Nanobody substitutions against a Methylomonas plasmid stabilization protein

The site on this plasmid stabilization protein from Methylomonas posed a problem of mixed chemistry. Its largely helical surface set leucines, isoleucines and valines among charged and polar side chains, many of them basic, so a binder had to cover greasy patches without stranding polar groups away from water. Every structure and binding verdict here came from computation, not experiment.

Target sequence: MVIWTPRARTDLKAIHDYIAQDSPLTAKRIIRELIQKTDSLLVSPYLGKKVPEFEQQELREIGVHSWRIIYQIKFNQAYVVTVVHKRRDFKNSDLSIDQ

Starting nanobody: EVQLLESGGGEVQPGGSLRLSCAASGFTFSRATMSWYRQAPGKQREWVSTITRDGSTYYAESVKGRFTISRDNAKNTLYLQMSSLRAEDTAVYYCAALWWWIDFSNFDIELNAIYWGQGTLVTVKP

The predicted pose of the binder on its target:
């Protein structure tokens, strides 16, 4: 089973609302694609690669387009902790310009 | 209402081949992630292979290169082509389906429980 935490669901809502300003249909499609990508984690939660930013927490990630789905493994289940946009986090960190 | 009916099991010699089928009804097959699991006597059920709704395939290391999962969405049918069978492949094989959906009014993601078929027995004789 894949568990979507309250933070991860809040992130999905924020992503949806941002995209829906231009296209409500595209927003729903992107949210469905994000959730659909986690179907593979039902098979094995270890399929995602380790997250370099949070090494000590043993977080893993899978990617969908420009999004990173960040999850933790508990009791052999995937717990989706957050969903972040790859470009914003990476570019800000590389330039030492943080939010 | 959800039904998963496996077929194609039987007895086979080592090195032989079988094709398992799983006929599905009671849900929108094309929106489900479909898997094969197996359970040998006295052992826990183990994952064999998965095909996602977008057609991506995944295999347990023990079957990689020997088994091929496929689906036919027009026929609502999942397949497992098994080749180069070994004695350790002897098990009851189960079809499994998972689907989910989201309520966009509150962003609740409703994962339905994994639904299981009754299984089909594969016996690889010594």
């Amino acid at each position: 089973m894949v568990i979507w935490t309250p933070r991860a669901r809040t992130d999905l809502k924020a992503i949806h609302d941002y995209i829906a300003q231009d296209s409500p249909l595209t927003a729903k499609r992107i949210i469905r694609e994000l959730i659909q990508k986690t179907d593979s984690l039902l098979v094995s939660p270890y399929l995602g690669k380790k997250v370099p930013e949070f090494e000590q927490q043993e977080l893993r990630e899978i990617g969908v387009h420009s999004w990173r789905i960040i999850y933790q493994i508990k009791f052999n289940q995937a717990y989706v902790v957050t969903v972040v946009h790859k470009r914003r986090d990476f570019k800000n960190s590389d330039l030492s310009i943080d939010q | 209402e959800v039904q998963l009916l496996e077929s194609g099991g039987g007895e086979v010699q080592p090195g032989g081949s079988l094709r398992l089928s799983c006929a599905a009804s009671g849900f929108t097959f094309s929106r489900a992630t479909m898997s094969w699991y197996r359970q040998a006597p006295g052992k826990q059920r183990e994952w064999v292979s998965t095909i996602t709704r977008d057609g991506s395939t995944y295999y347990a290391e023990s079957v990689k290169g020997r088994f091929t999962i496929s689906r036919d969405n027009a026929k609502n049918t999942l397949y497992l082509q098994m080749s180069s069978l070994r004695a350790e492949d002897t098990a009851v094989y189960y079809c499994a389906a998972l689907w989910w959906w989201i309520d966009f009014s509150n962003f609740d993601i409703e994962l339905n429980a994994i639904y299981w078929g009754q299984g089909t027995l594969v016996t690889v004789k010594p």

Residues are numbered sequentially along each chain, not by an antibody scheme. Each mutant was made from the incumbent, the best design so far, and every substitution was in the binder.

1. Owing to D54S, Y58D and F104T, the predicted complex weakened greatly. In the starting design, F104 in CDR3 lay against target H16, K28, I31 and R32, while in CDR2, Y58 rested on target S40 and L47 and D54 grazed target Q36. The mutant could not be placed reliably. Losing both aromatic rings was a plausible cause, though the substitutions could not be judged separately.

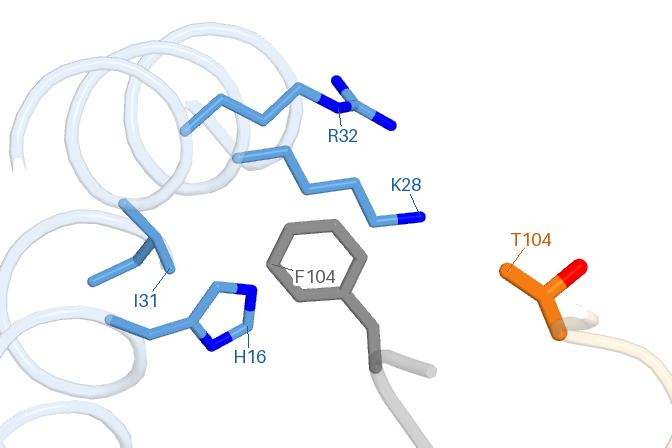
F104T on the incumbent's pose beside target H16, K28, I31 and R32, with the old side chain gray, the new one orange and target residues blue. The close-ups each come from a single predicted structure, whose polar contacts are dashed; the text counts only contacts that most of the models share.

2. The mutant carrying L98H, I102T and F107Y was predicted to be strongly affinity-lowering. In CDR3, L98 had touched target L42, I102 had met target I35, and F107 had nestled among target L12, K13, H16 and I31. No dependable pose emerged. Each substitution added polarity at a nonpolar contact, which may have made burial more costly.

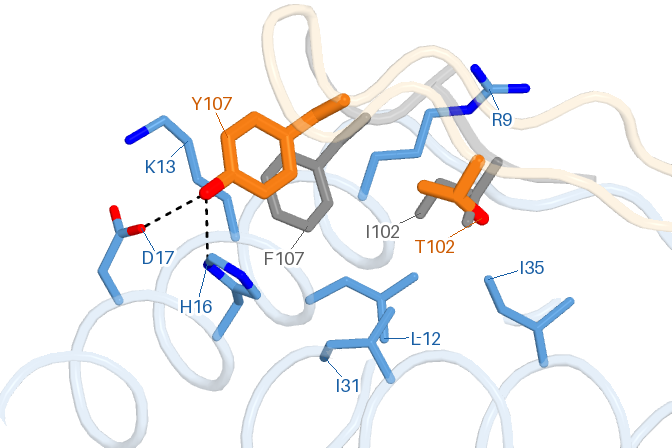
F107Y and I102T with target L12, K13, H16, I31 and I35.

3. Taken alone, W100H was expected to bind the target less tightly than the incumbent. This CDR3 tryptophan had spread across target R32, I35 and Q36 and hydrogen-bonded to target D39. Histidine can also donate a hydrogen bond, but its smaller ring probably covered less of the helix, although the mutant's placement was too uncertain to tell.

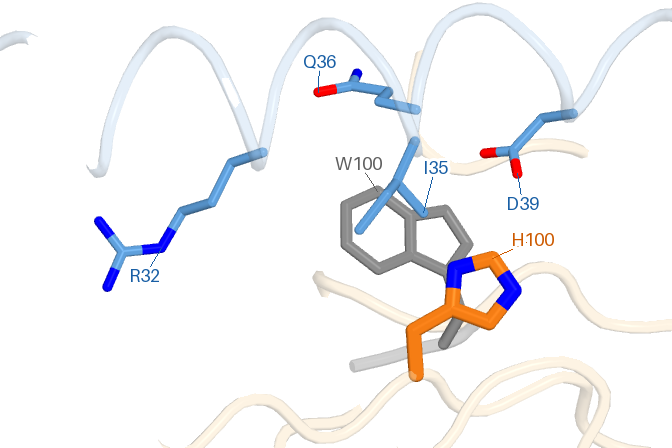
W100H with target R32, I35, Q36 and D39.

4. When F107T was introduced, the modelled complex was much weaker. The phenyl ring had filled the space between target L12, K13, H16 and I31, and without it no convincing pose was found. A short, partly polar threonine presumably could not span that space.

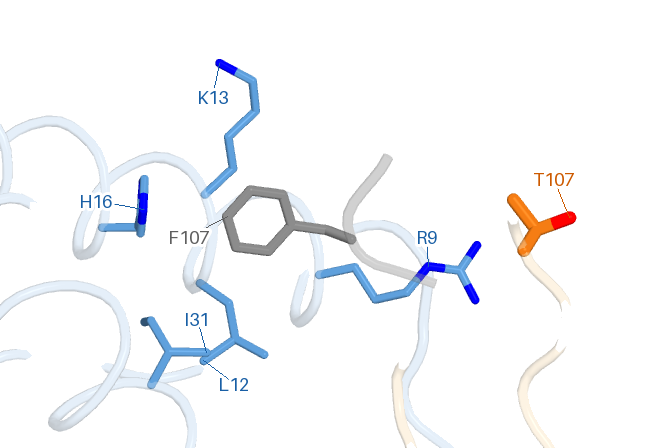
F107T on the incumbent's pose, near target L12, K13, H16 and I31.

5. Owing to I102L, the computed complex weakened. Binder I102 had leaned on target I35, and the leucine's contacts could not be established. Since the isomers are similarly greasy, the loss suggested that branching mattered, either for the fit or for the shape of CDR3.

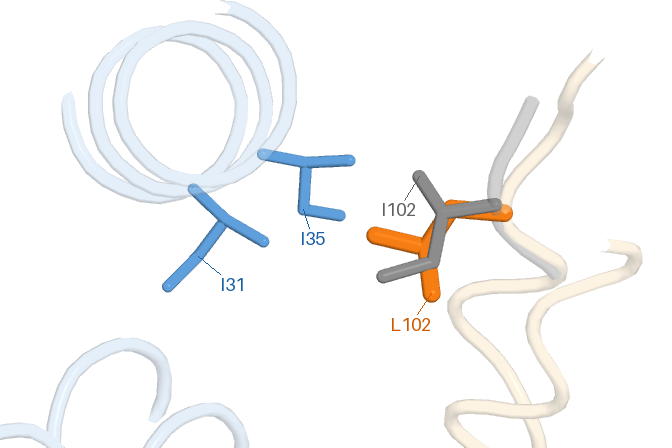
I102L with target I31 and I35.

6. The combination of R53T, L98D and F104L was classed as sharply lowering predicted affinity. R53 in CDR2 had lain along target Q36, binder L98 against target L42, and binder F104 over the patch around target I31. The new arrangement was unresolved. A carboxylate at a hydrophobic contact and the loss of a flat ring were both credible liabilities.

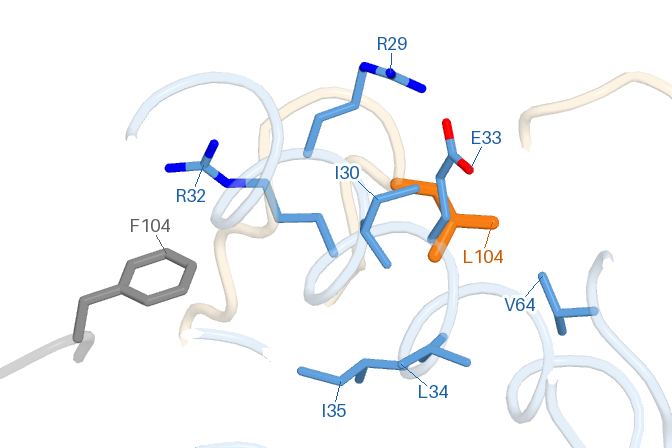
F104L on the incumbent's pose, with target R29, I30, R32, E33, L34 and I35.

7. On its own, F104R was predicted to bind far less tightly than the incumbent. The phenylalanine had contacted target I31 together with target H16, K28 and R32. No trustworthy pose remained, but arginine would likely have brought positive charge to an already basic patch while covering the isoleucine poorly.

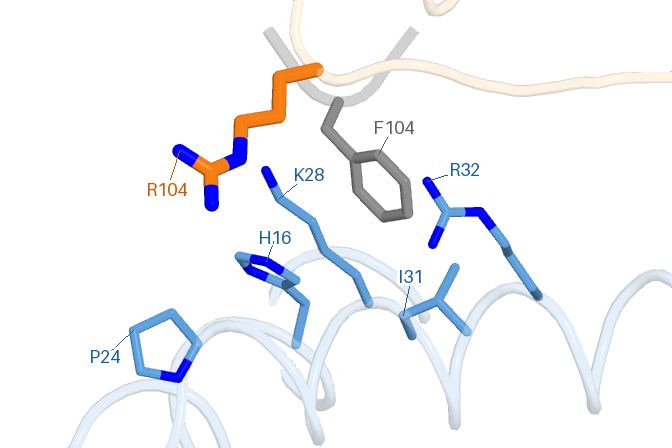
F104R on the incumbent's pose, near target H16, K28, I31 and R32.

8. When D54E, Y58F and F104T were introduced, the predicted complex was far weaker. The CDR2 substitutions were mild this time, keeping an acid at the position near target Q36 and a ring at the one near target S40 and L47, yet the mutant again lacked a credible placement. Suspicion fell on F104T, shared with the first mutant, although it had not been isolated.

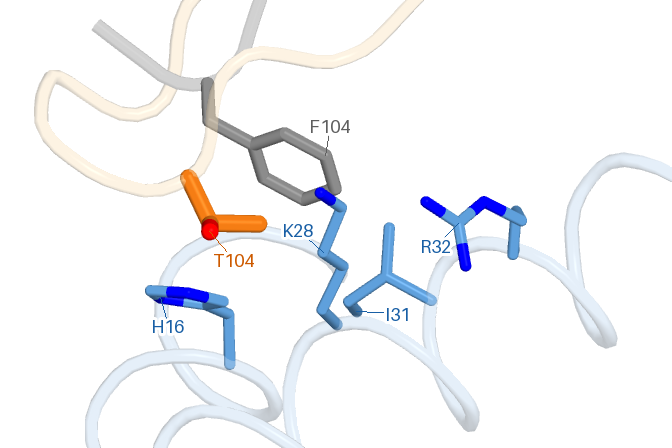
F104T with target H16, K28, I31 and R32.

9. Owing to T33Q, F107L and L111I, the modelled complex weakened severely. T33 in CDR1 had hydrogen-bonded to target D39, and L111 in CDR3 had touched target V2. The new contacts were uncertain. Glutamine may have been too long for that hydrogen bond, or leucine too small to replace binder F107 between target L12 and I31.

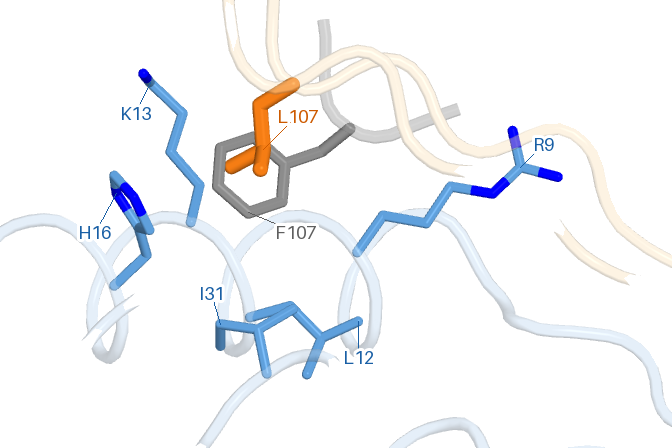
F107L with target L12, K13, H16 and I31.

10. The mutant with Y58I, W100M and F104I was computed to be strongly affinity-lowering. It removed the rings that had covered target S40 and L47, the stretch around target I35, and the patch around target I31. No reliable pose resulted. All the replacements were hydrophobic, so greasiness alone seemed insufficient, and methionine could not donate tryptophan's hydrogen bond to target D39.

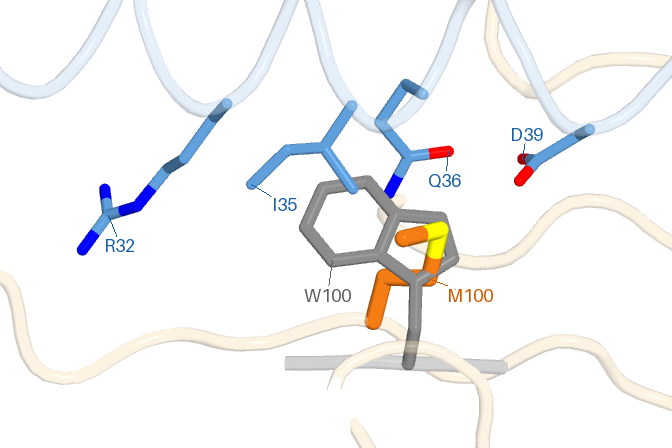
W100M with target R32, I35, Q36 and D39.

11. Taken together, T33N, I102L and F107W were expected to give looser binding than the incumbent. They altered the binder's contacts with target D39, I35 and the L12 patch, respectively, and left the pose in doubt. Because I102L had been unfavorable by itself, the result said little about whether tryptophan could stand in at binder position 107.

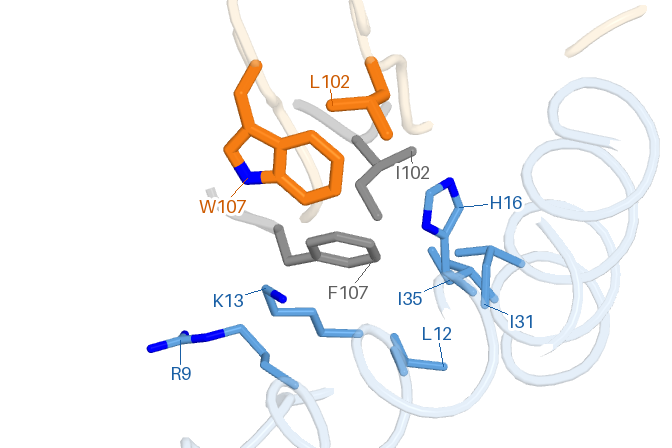
F107W and I102L on the incumbent's pose, near target L12, K13, H16, I31 and I35.

12. When W100T, F107Y and L111M were introduced, the computed complex was much weaker. With no secure placement, the reasons could only be inferred. Threonine lacked tryptophan's reach across target R32, I35 and Q36, and tyrosine added a hydroxyl to the ring beside target L12 and I31. The effect of methionine near target V2 was unknown.

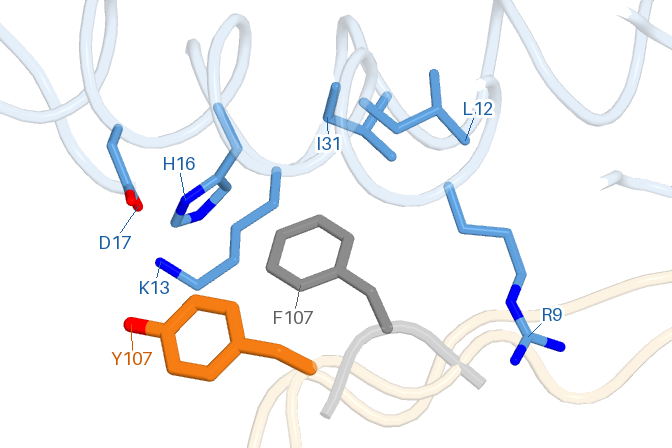
F107Y with target L12, K13, H16, D17 and I31.

13. Owing to T52H, R53S and W100H, the predicted complex strengthened greatly, and this mutant became the incumbent. In CDR2, T52 had made no consistent contact, whereas H52 hydrogen-bonded to the backbone of target Q36. Binder S53 only brushed that glutamine, where arginine had lain against it. Binder H100 kept the contact with target I35 and the hydrogen bond to target D39, but gave up target R32 and Q36. In CDR1, R31 gained a backbone hydrogen bond to target Q36 and settled against target R32 despite their like charges, while binder L98 and I109 left target L42 and W4, respectively. Since W100H alone had been unfavorable, the gain probably depended on the CDR2 substitutions, perhaps acting together with the smaller ring.

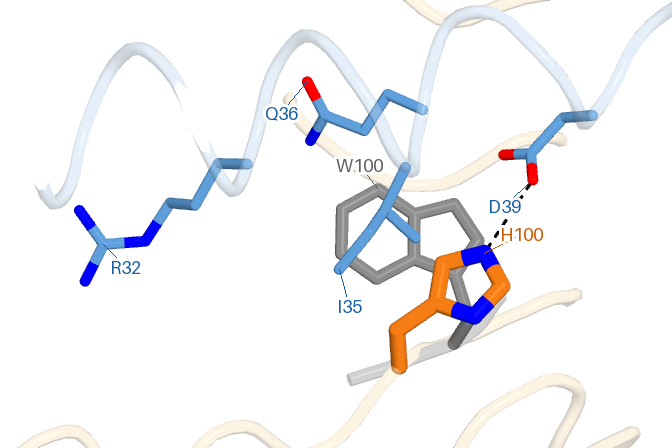
W100H with target R32, I35, Q36 and D39.

14. The mutant bearing H52L, L98K and N112D was predicted to be heavily affinity-lowering. Binder L52 touched target K37 but could not form histidine's hydrogen bond, and binder K98 lay on target L42, whereas the incumbent's leucine had met target D39. N112 in CDR3 had contacted target M1 and hydrogen-bonded to the backbone of target V2, and aspartate did neither. Binder Y58 also lost a hydrogen bond to target S40, and binder L111 left target W4 and R9. New contacts, including a salt bridge from binder D54 to target K37, apparently did not compensate.

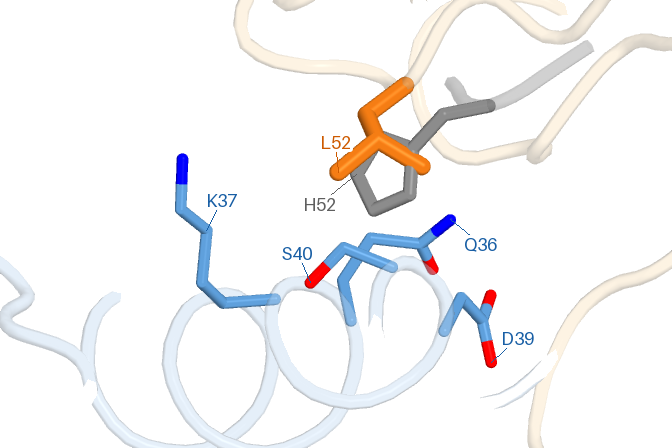
H52L with target Q36, K37, D39 and S40.

15. Taken alone, I109L was expected to bind more tightly than the incumbent, and it was carried forward. This CDR3 residue kept its backbone hydrogen bond to target R9 but no longer rested on target I35. The contacts did not explain the improvement.

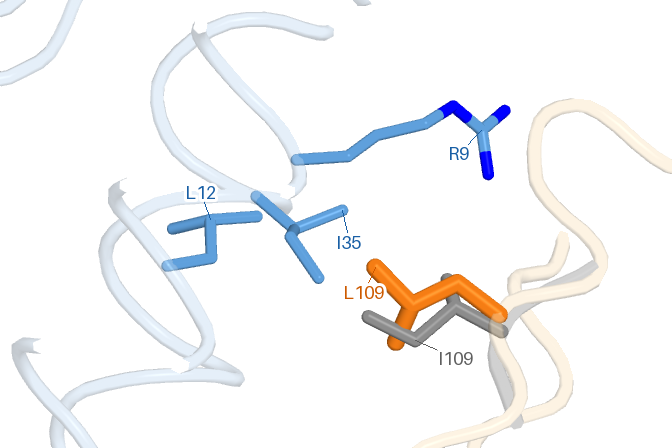
I109L with target R9, L12 and I35.

16. When R31N, F107E and L111Q were introduced, the modelled complex was far weaker. Binder R31 had lain against target R32, binder F107 among target L12, K13, H16 and I31, and binder L111 against target W4, R9 and I35. The mutant had no well-defined pose. Any benefit from removing a like charge, or from offering an acid to target K13, was probably outweighed by lost hydrophobic contact.

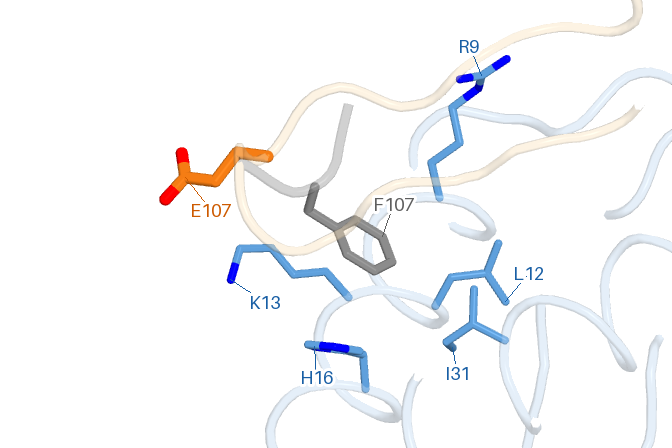
F107E on the incumbent's pose, near target R9, L12, K13, H16 and I31.

17. Owing to S53R, which restored the original CDR2 residue, the predicted complex weakened greatly. The incumbent's serine hydrogen-bonded to target Q36, and arginine did so too while also lying against it. However, binder H52 traded its bond to the target Q36 backbone for contact with target S40, binder Y58 lost its hydrogen bond to that serine, and binder R31 no longer rested on target R32. The small side chain seemed valuable for letting its neighbors seat properly.

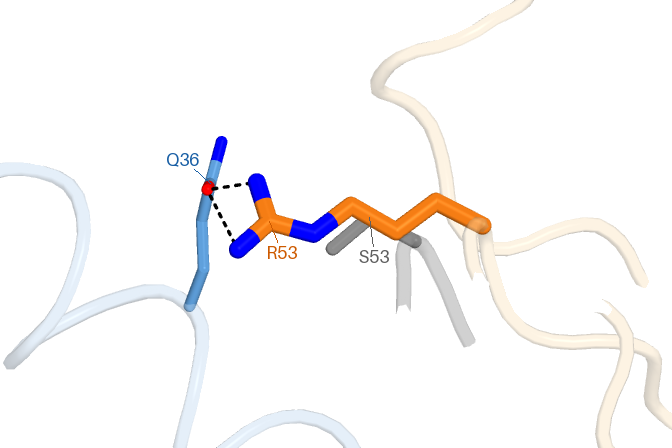
S53R with target Q36.

18. Mutant F104I was computed to be strongly affinity-lowering. Isoleucine still reached target H16, K28 and I31 but lost target R32. Fresh contacts from binder H52, I102 and L109 to target D39, R32 and I35, respectively, did not rescue it. A broad, flat ring probably suited this patch better than a branched chain, consistent with the poor showing of every mutant that replaced binder F104.

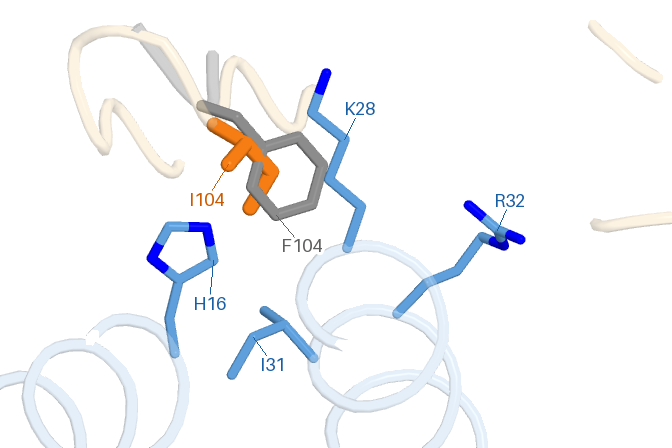
F104I with target H16, K28, I31 and R32.

The best design was mutant 15, which carried T52H, R53S, W100H and I109L. It had a confidently modelled interface and was predicted to bind far better than the starting nanobody.

Final sequence: EVQLLESGGGEVQPGGSLRLSCAASGFTFSRATMSWYRQAPGKQREWVSTIHSDGSTYYAESVKGRFTISRDNAKNTLYLQMSSLRAEDTAVYYCAALWHWIDFSNFDLELNAIYWGQGTLVTVKP

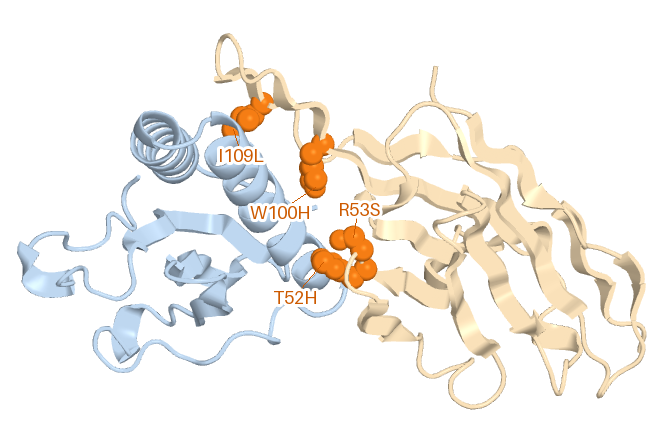
The whole final complex, with the target pale blue, the binder pale orange and side chains that differ from the start as orange spheres.

Overall, the predictions favored a hydrophobic CDR3 with phenylalanines at binder positions 104 and 107, both meeting target H16 and I31. They preferred isoleucine at binder 102, against target I35, and leucine at binder 109. Binder L111 and N112 extended the interface toward the target's N terminus, and binder W47, T50 and Y58 covered target V43, though none of these was tested alone.

Around target Q36, D39 and S40, the predictions favored neutral hydrogen-bonding side chains. These were binder H52 with a small S53 beside it for the glutamine, binder T33 and H100 for the aspartate, and binder Y58 for the serine. Histidine at binder 100 was favored only in company with the CDR2 substitutions. The changes to avoid were shrinking or charging either phenylalanine, returning a bulky arginine to binder 53 beside H52 and, less certainly, putting polar groups at the other hydrophobic CDR3 contacts.